Substitutions in a minibinder against a PTS glucose transporter subunit IIA

Target, from Aeromicrobium, possibly a single domain: MNTPAPVELHAPCEGRVVPLREVADPVFSVGTLGPGFAVVPTNGVVVAPVAGTITHVMPSRHGIILAAADGLTLLIHCGIDTVELEGRGLEALVEQGQSVDIGTPLVLMDLQVVADAGYRADVIVVASEIGAFTNLEVVATGPVDAGQSVAVVRP

Starting binder: DEREERRVRRFLIWLMYNTETLDEEELEEFERRLRELEEREGDEELRIVAYDFVRRVERRIERRIRRRR

Folding the sequences together gives this model.
């Protein structure tokens, strides 16, 4: 296989796209876990930003690992510090081993529960493994619908 | 150098994936390895972020132990 085709990453939820650097947790914002973006959600339906296979659902359902084409692996992280909810307000709609398409629902976040607990609900998408690609370029800012193109991962 | 940064990033990704299931001994081992990397060379911002994240995970483990008592 030669050079892979570019891959579009789609908004995981309805809301407002923000650059990863603006996320209020340095473990994400400085690019430590990989390049990416976040969406500040207007509703709690979190969907797959790319087609692939679910390789892991974290016990508290705050994080999903999605293996896409050509070695690209995404961490989809629902909220900031939401592991502390111990699953409250977070329902997984997928399981390990499941194939998904763009827009497949992954997690239902109860935004009220998240807010009442004092956490931000930012849905963070990072390429924790970049695979055969070299660059992730965010091409959208501001308001987005779930499933709208936000970034392009290029060889 | 870039090799050391890549190793730290792999540790942090692993830690993020396993933050709910690792035990205190595993966390102490990662903290020790992180300290060794600082002693040789490394990106100061990356080190600060890594230590802060490790401390957050450590506090979570401590709370989990206390609740079981």
């Amino acid at each position: 296989m030669n050079t892979p085709a570019p891959v579009e990453l789609h908004a995981p939820c309805e809301g407002r796209v923000v650059p990863l650097r603006e996320v209020a947790d340095p473990v994400f914002s400085v690019g430590t876990l990989g390049p990416g973006f976040a969406v500040v959600p207007t509703n709690g339906v979190v969907v797959a930003p790319v087609a692939g296979t679910i390789t892991h659902v974290m016990p508290s359902r705050h994080g999903i690992i999605l293996a896409a084409a050509d070695g690209l692996t995404l961490l989809i992280h629902c909220g900031i510090d939401t592991v502390e909810l111990e699953g409250r307000g977070l329902e997984a709609l997928v399981e390990q081993g499941q194939s998904v398409d763009i827009g497949t629902p992954l997690v239902l976040m109860d935004l009220q529960v998240v807010a009442d607990a004092g956490y931000r609900a930012d849905v963070i998408v990072v390429a924790s493994e970049i695979g055969a690609f070299t660059n992730l370029e965010v091409v959208a800012t501001g308001p987005v619908d779930a499933g709208q193109s936000v970034a392009v991962v290029r060889p | 150098d870039e090799r050391e940064e890549r190793r730290v990033r792999r540790f942090l990704i692993w830690l993020m994936y396993n933050t709910e299931t690792l035990d205190e001994e595993e966390l102490e081992e990662f903290e020790r390895r992180l300290r060794e990397l600082e002693e040789r060379e490394g990106d100061e911002e990356l080190r600060i972020v890594a230590y802060d994240f490790v401390r957050r995970v450590e506090r979570r483990i401590e709370r989990r132990i206390r609740r079981r008592r």

The binder's first helix lies across a hydrophobic patch of the target that includes Phe28, Leu33 and Ile65, reaching from Thr32 and Ser128 to the loop holding Pro59 and Ser60. Its third helix covers target Pro26, Val27 and Val30 and points arginines toward the acidic Asp25, Asp81, Glu84 and Glu86.

All structures and effects here come from computer prediction of the interface, not from experiment. Each round alters the parent sequence, the best design up to that point. Substitutions always refer to the binder.

Problem 1. Binder Tyr17 rests on target Ile65 and hydrogen-bonds to Ser128, while binder Glu20 hydrogen-bonds to the side chain and backbone of target Ser60. What do Y17F and E20H do together?

Solution. The rank is essentially unchanged, and the parent stays. Phe17 settles among target His56, Met58, Ile65 and Leu75, while His20 touches only Pro59. Added packing may offset the lost hydrogen bonds.

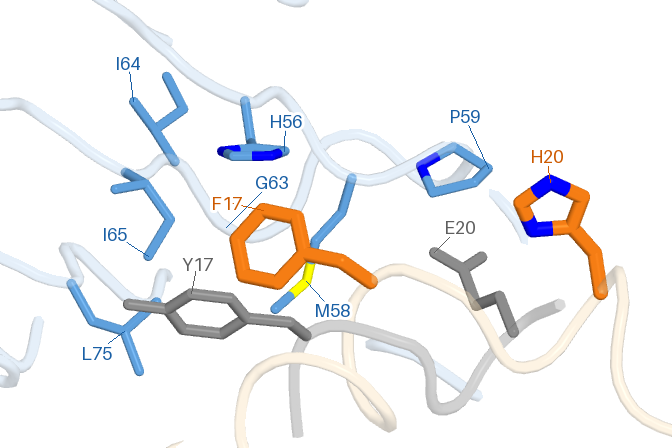
Y17F and E20H near target His56, Met58, Pro59 and Ile65, with old side chains gray, new ones orange and target residues blue. Only one of the repeated predictions is pictured each time, with dashes for its possible hydrogen bonds; the text follows the consensus of the predictions, so the two can differ.

Problem 2. Binder Leu12 touches target Thr32, and Glu20 holds the Ser60 loop. How does L12I with E20R fare?

Solution. It ranks lower. Ile12 meets target Val27 and Leu33, but Arg20 leaves the loop for Glu86. Arginine cannot accept hydrogen bonds as a carboxylate does, which may explain the loss.

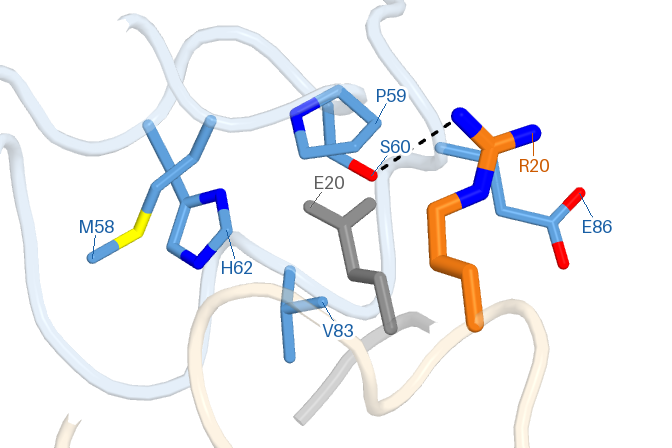
E20R with target Pro59, Ser60 and Glu86.

Problem 3. Binder Arg9 hydrogen-bonds to the backbone of target Thr32, and binder Thr19 grazes target Val83. What follows from R9K and T19M?

Solution. Predicted affinity falls. Lys9 only brushes Thr32, and Met19 finds no lasting partner. Lysine keeps the charge, so arginine's reach and hydrogen-bonding geometry may be what matter.

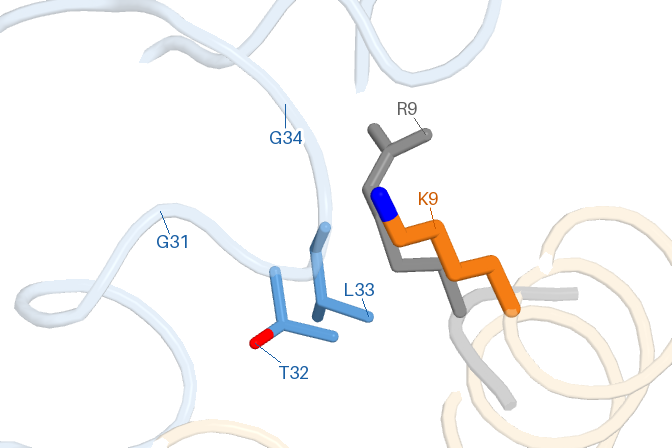
R9K beside target Thr32 and Leu33.

Problem 4. Arg9 bonds to Thr32, and binder Arg56 forms salt bridges with target Asp25 and Asp81. What about R9I with R56K?

Solution. The predicted effect is strongly negative. The binder cannot be placed reliably, so no contacts explain the result, though an isoleucine side chain could not supply Arg9's hydrogen bond.

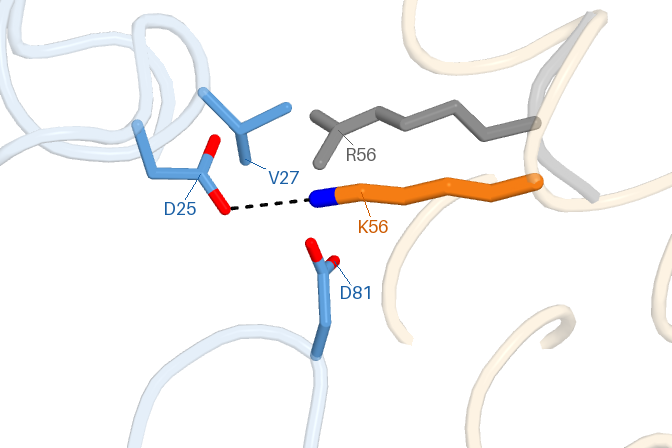
R56K with target Asp25, Val27 and Asp81.

Problem 5. Tyr17 contacts target Ile65 and Ser128, whereas Glu39, in the binder's second helix, has no stable contact. What is the effect of Y17A and E39Q?

Solution. The design ranks higher and becomes the parent sequence. Ala17 sits against target His56 and makes a backbone hydrogen bond with it, while binder Arg9 gains contact with Leu33, Gly34 and Ser128. A small side chain may let the helix seat more closely. Gln39 stays off the interface, but its share cannot be separated.

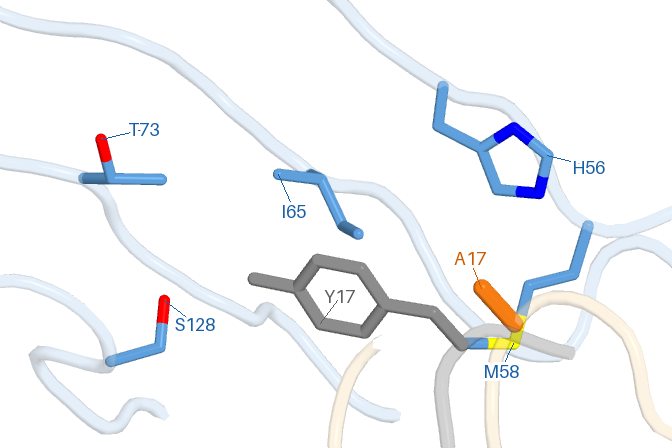
Y17A among target His56, Met58, Ile65 and Ser128.

Problem 6. In this parent, binder Arg10 forms a salt bridge with target Glu129, and binder Phe53 lies on target Val27. How do R10N and F53L compare?

Solution. Predicted affinity falls sharply. Asn10 scarcely reaches Glu129, while Leu53 still touches Val27. The short asparagine, the missing aromatic ring or both could be responsible.

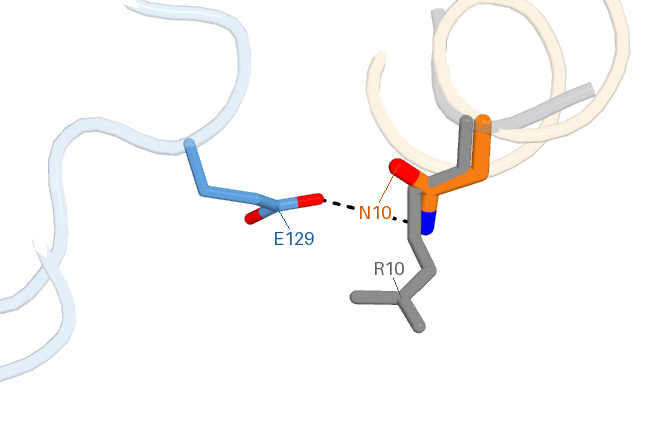
R10N opposite target Glu129.

Problem 7. Glu20 bonds to target Ser60, and Arg56 pairs with target Asp25. What happens with E20M and R56Y?

Solution. The design ranks much lower, and its placement is too uncertain to read contacts. Methionine's inability to reproduce glutamate's hydrogen bonds is one plausible cause.

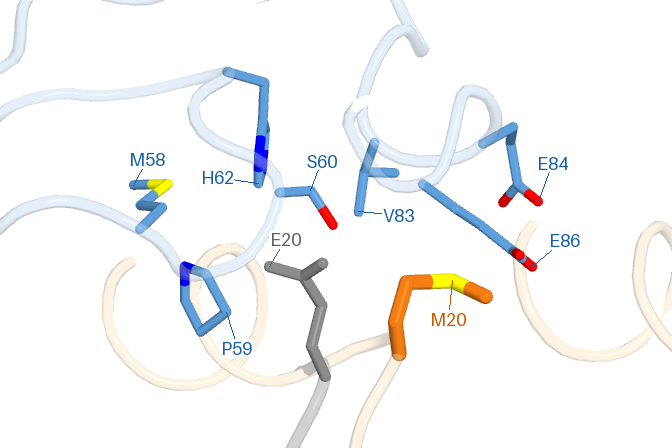
E20M near target Pro59, Ser60 and Val83.

Problem 8. Starting from the same Ser60 and Asp25 contacts, what do E20P and R56K give?

Solution. The predicted effect is negative. Lys56 bridges to target Asp25 and Asp81, but Pro20 retains only Val83. With the salt bridge preserved, suspicion falls on proline, which gives up the Ser60 bonds and can distort a helix.

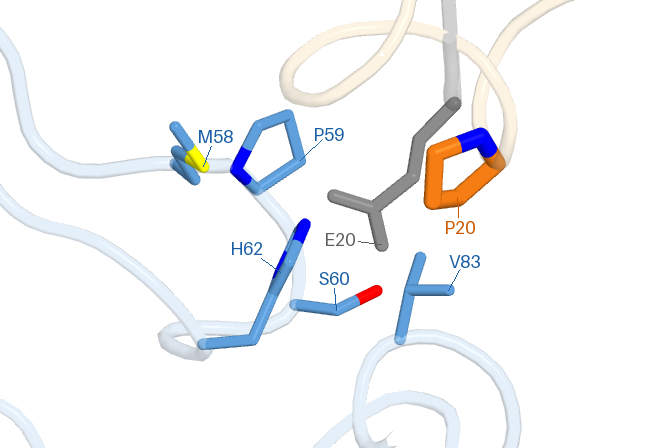
E20P with target Pro59, Ser60 and Val83.

Problem 9. Arg10 pairs with target Glu129, and binder Ile13 nestles against target Leu33, Leu75 and Ser128. How does R10M with I13N rank?

Solution. It ranks far lower, with no dependable model of the complex. Placing a polar amide against leucines is probably costly, although the charge at position 10 disappears too.

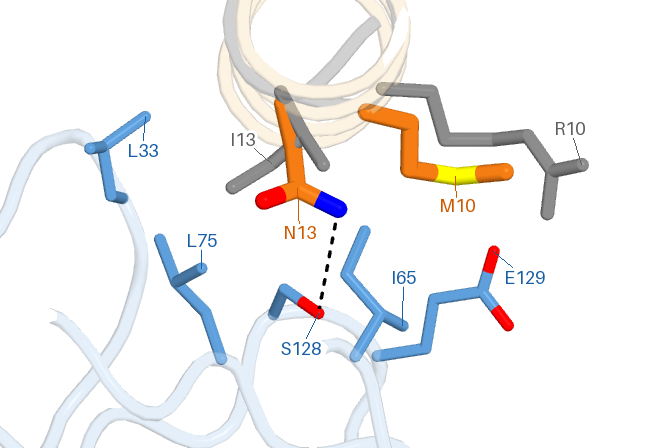
I13N and R10M with target Leu33, Leu75, Ser128 and Glu129.

Problem 10. Besides bonding to Ser60, Glu20 leans on target Pro59 and Val83. What does E20A do alone?

Solution. Predicted affinity falls steeply. Ala20 makes only glancing contact with Ser60. This single substitution shows that the parent depends on the glutamate side chain, most likely for its hydrogen bonds to the loop.

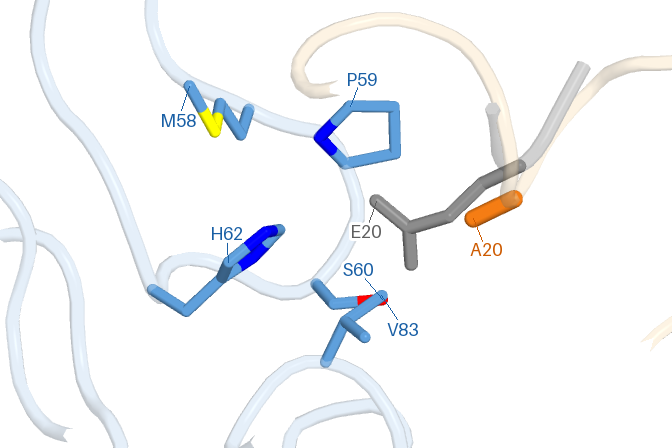
E20A beside target Pro59, Ser60 and Val83.

Problem 11. Ile13 touches target Leu33, Leu75 and Ser128. What does its isomer do in I13L?

Solution. The design ranks lower. Leu13 keeps Leu75 and reaches Ile65, but loses Leu33 and Ser128. Since both side chains are hydrophobic and equal in size, the position of the branch appears to matter.

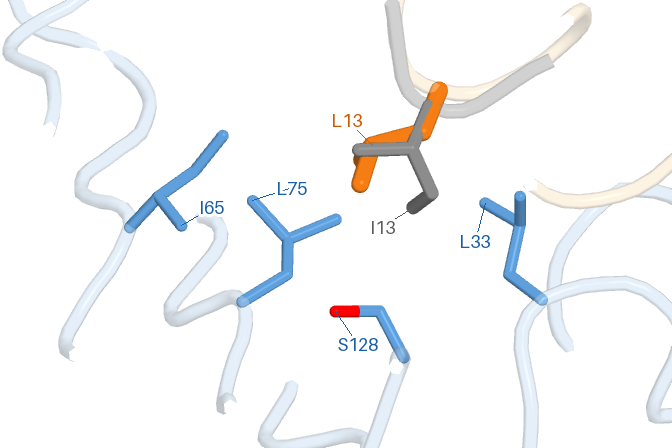
I13L among target Leu33, Ile65, Leu75 and Ser128.

Problem 12. With Ile13 on target Leu33 and Glu20 on Ser60, what comes of I13V plus E20A?

Solution. The predicted effect is negative. Val13 only skims target Leu33, Ile65 and Ser128, and Ala20 hardly meets the loop, so both seem too short. The contacts do not explain why the drop is smaller than with E20A alone.

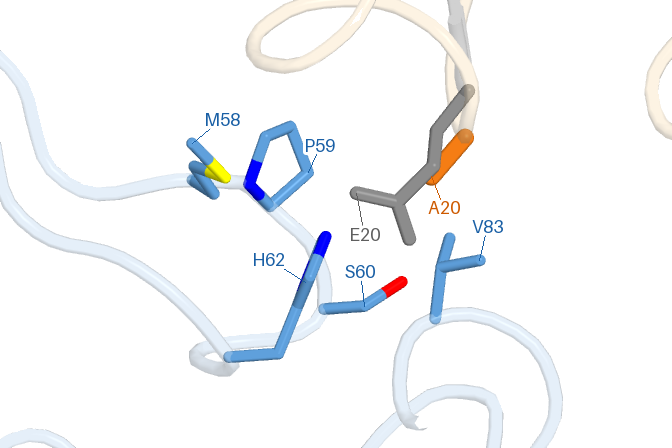
E20A with target Pro59, Ser60 and Val83.

Problem 13. Arg56 pairs with target Asp25, while binder Arg60 lies on target Val83 and forms a salt bridge with Glu84. What do R56P and R60Q do?

Solution. Predicted affinity falls, so the parent from round 5 remains. Pro56 grazes Val83 and Glu84, and Gln60 has no consistent contact. Both salt bridges vanish, and proline may also bend the third helix.

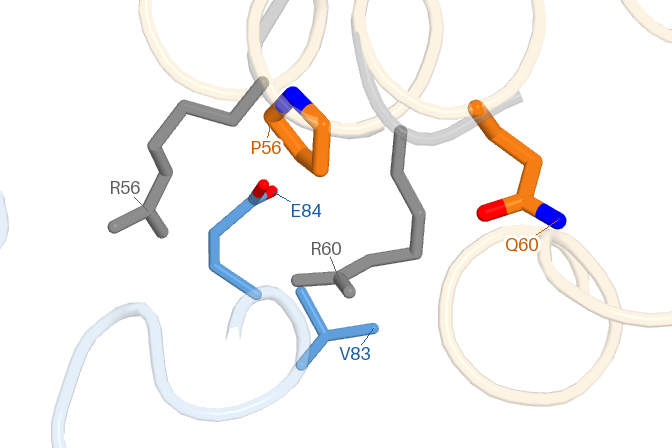
R56P and R60Q near target Val83 and Glu84, with the old binder laid onto the new pose.

Problem 14. Binder Glu45 rests on target Val30, and Arg56 pairs with Asp25. What results from E45N and R56N?

Solution. The predicted effect is positive, and this becomes the parent sequence. Asn45 stays on Val30, and Asn56 loses regular contact with the target. Binder Ile48 now meets target Pro26, and binder Val49 meets Thr32, suggesting that the third helix shifts. A neutral residue may suit Val30 better, but neither substitution is tested alone. The Asp25 salt bridge is evidently dispensable here.

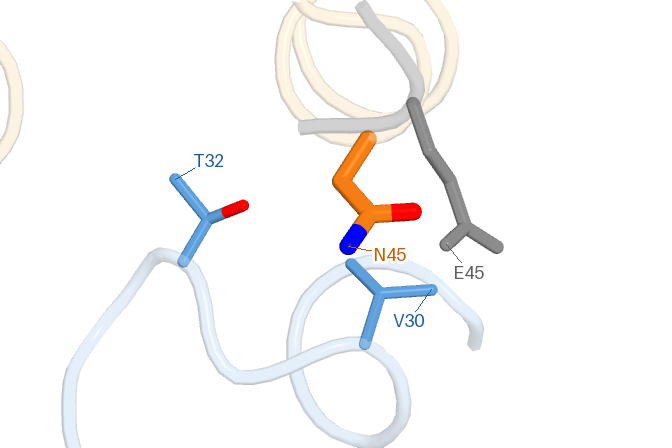
E45N beside target Val30 and Thr32.

Problem 15. Arg60 now only brushes target Val83 and Glu84. What does R60Q do by itself?

Solution. Predicted affinity rises, and the substitution is carried forward. Gln60 touches Val83 lightly, while binder Arg63 gains packing against target Glu86. Arg60 had already lost its salt bridge, so removing it may cost little and let Arg63 settle. This hints that proline was the trouble in round 13, though the parents differ.

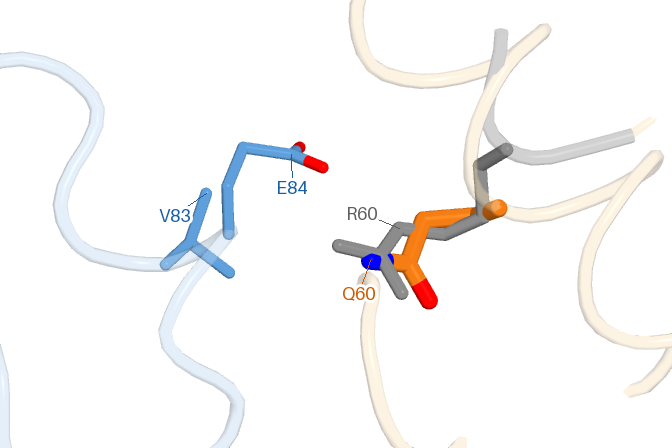
R60Q near target Val83 and Glu84.

Problem 16. Arg10 forms a salt bridge with target Glu129, and Arg63 with target Glu86. How do R10Q and R63K fare?

Solution. The rank holds about level, and the parent is retained. Gln10 hydrogen-bonds to Glu129 and the backbone of Ser128, binder Arg6 takes up a salt bridge with Glu129, and Lys63 pairs with Glu84 and Glu86. These replacements seem to make up for what is lost.

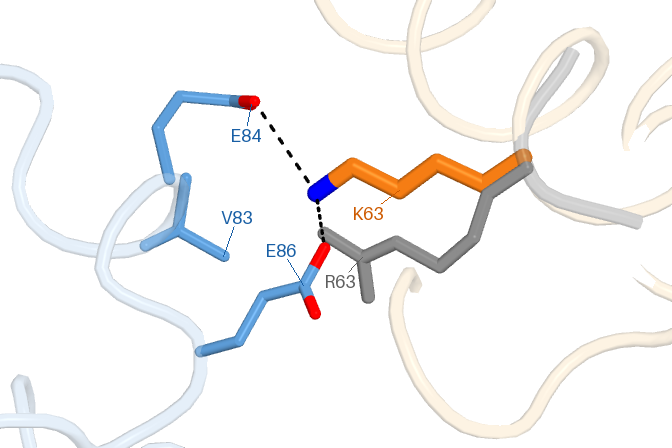
R63K with target Glu84 and Glu86.

The best design comes from round 15 and carries Y17A, E39Q, E45N, R56N and R60Q. It ranks far higher than the start, and its interface is predicted with confidence.

Final binder: DEREERRVRRFLIWLMANTETLDEEELEEFERRLRELEQREGDENLRIVAYDFVRNVERQIERRIRRRR

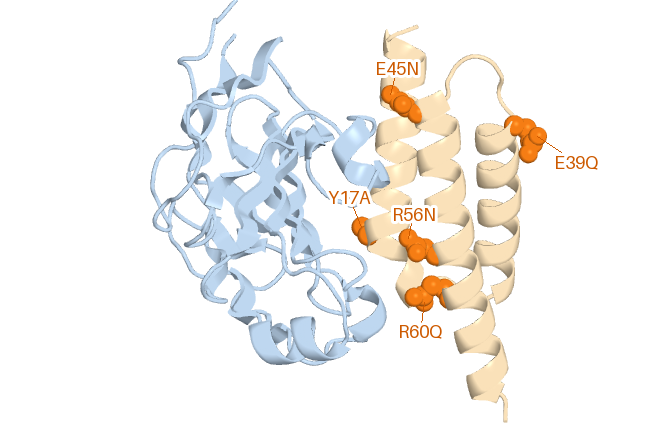
The final complex, with the target pale blue, the binder pale orange and side chains that differ from the start as orange spheres.

The predictions favor a binder anchored by its first helix. They prefer glutamate at position 20 for the target's Ser60 loop, isoleucine at 13 against Leu33 and Ser128, and arginine at 9 for the Thr32 backbone, though that position changes only in pairs. Position 17 does well with alanine against His56, and position 10 with a long polar side chain that reaches Glu129. Binder Leu12 and Met16 add hydrophobic cover over target Leu33, Phe28 and Met58.

On the third helix, the favored design keeps Ile48, Val49 and Phe53 over target Pro26 and Val27, a positive charge at 63 for Glu86, and neutral amides at 45, 56 and 60. The predictions argue against prolines in these helices, a polar or reshaped side chain at 13, and losing Glu20 without compensating contacts. They also caution against assuming that every acidic target residue needs an arginine opposite it.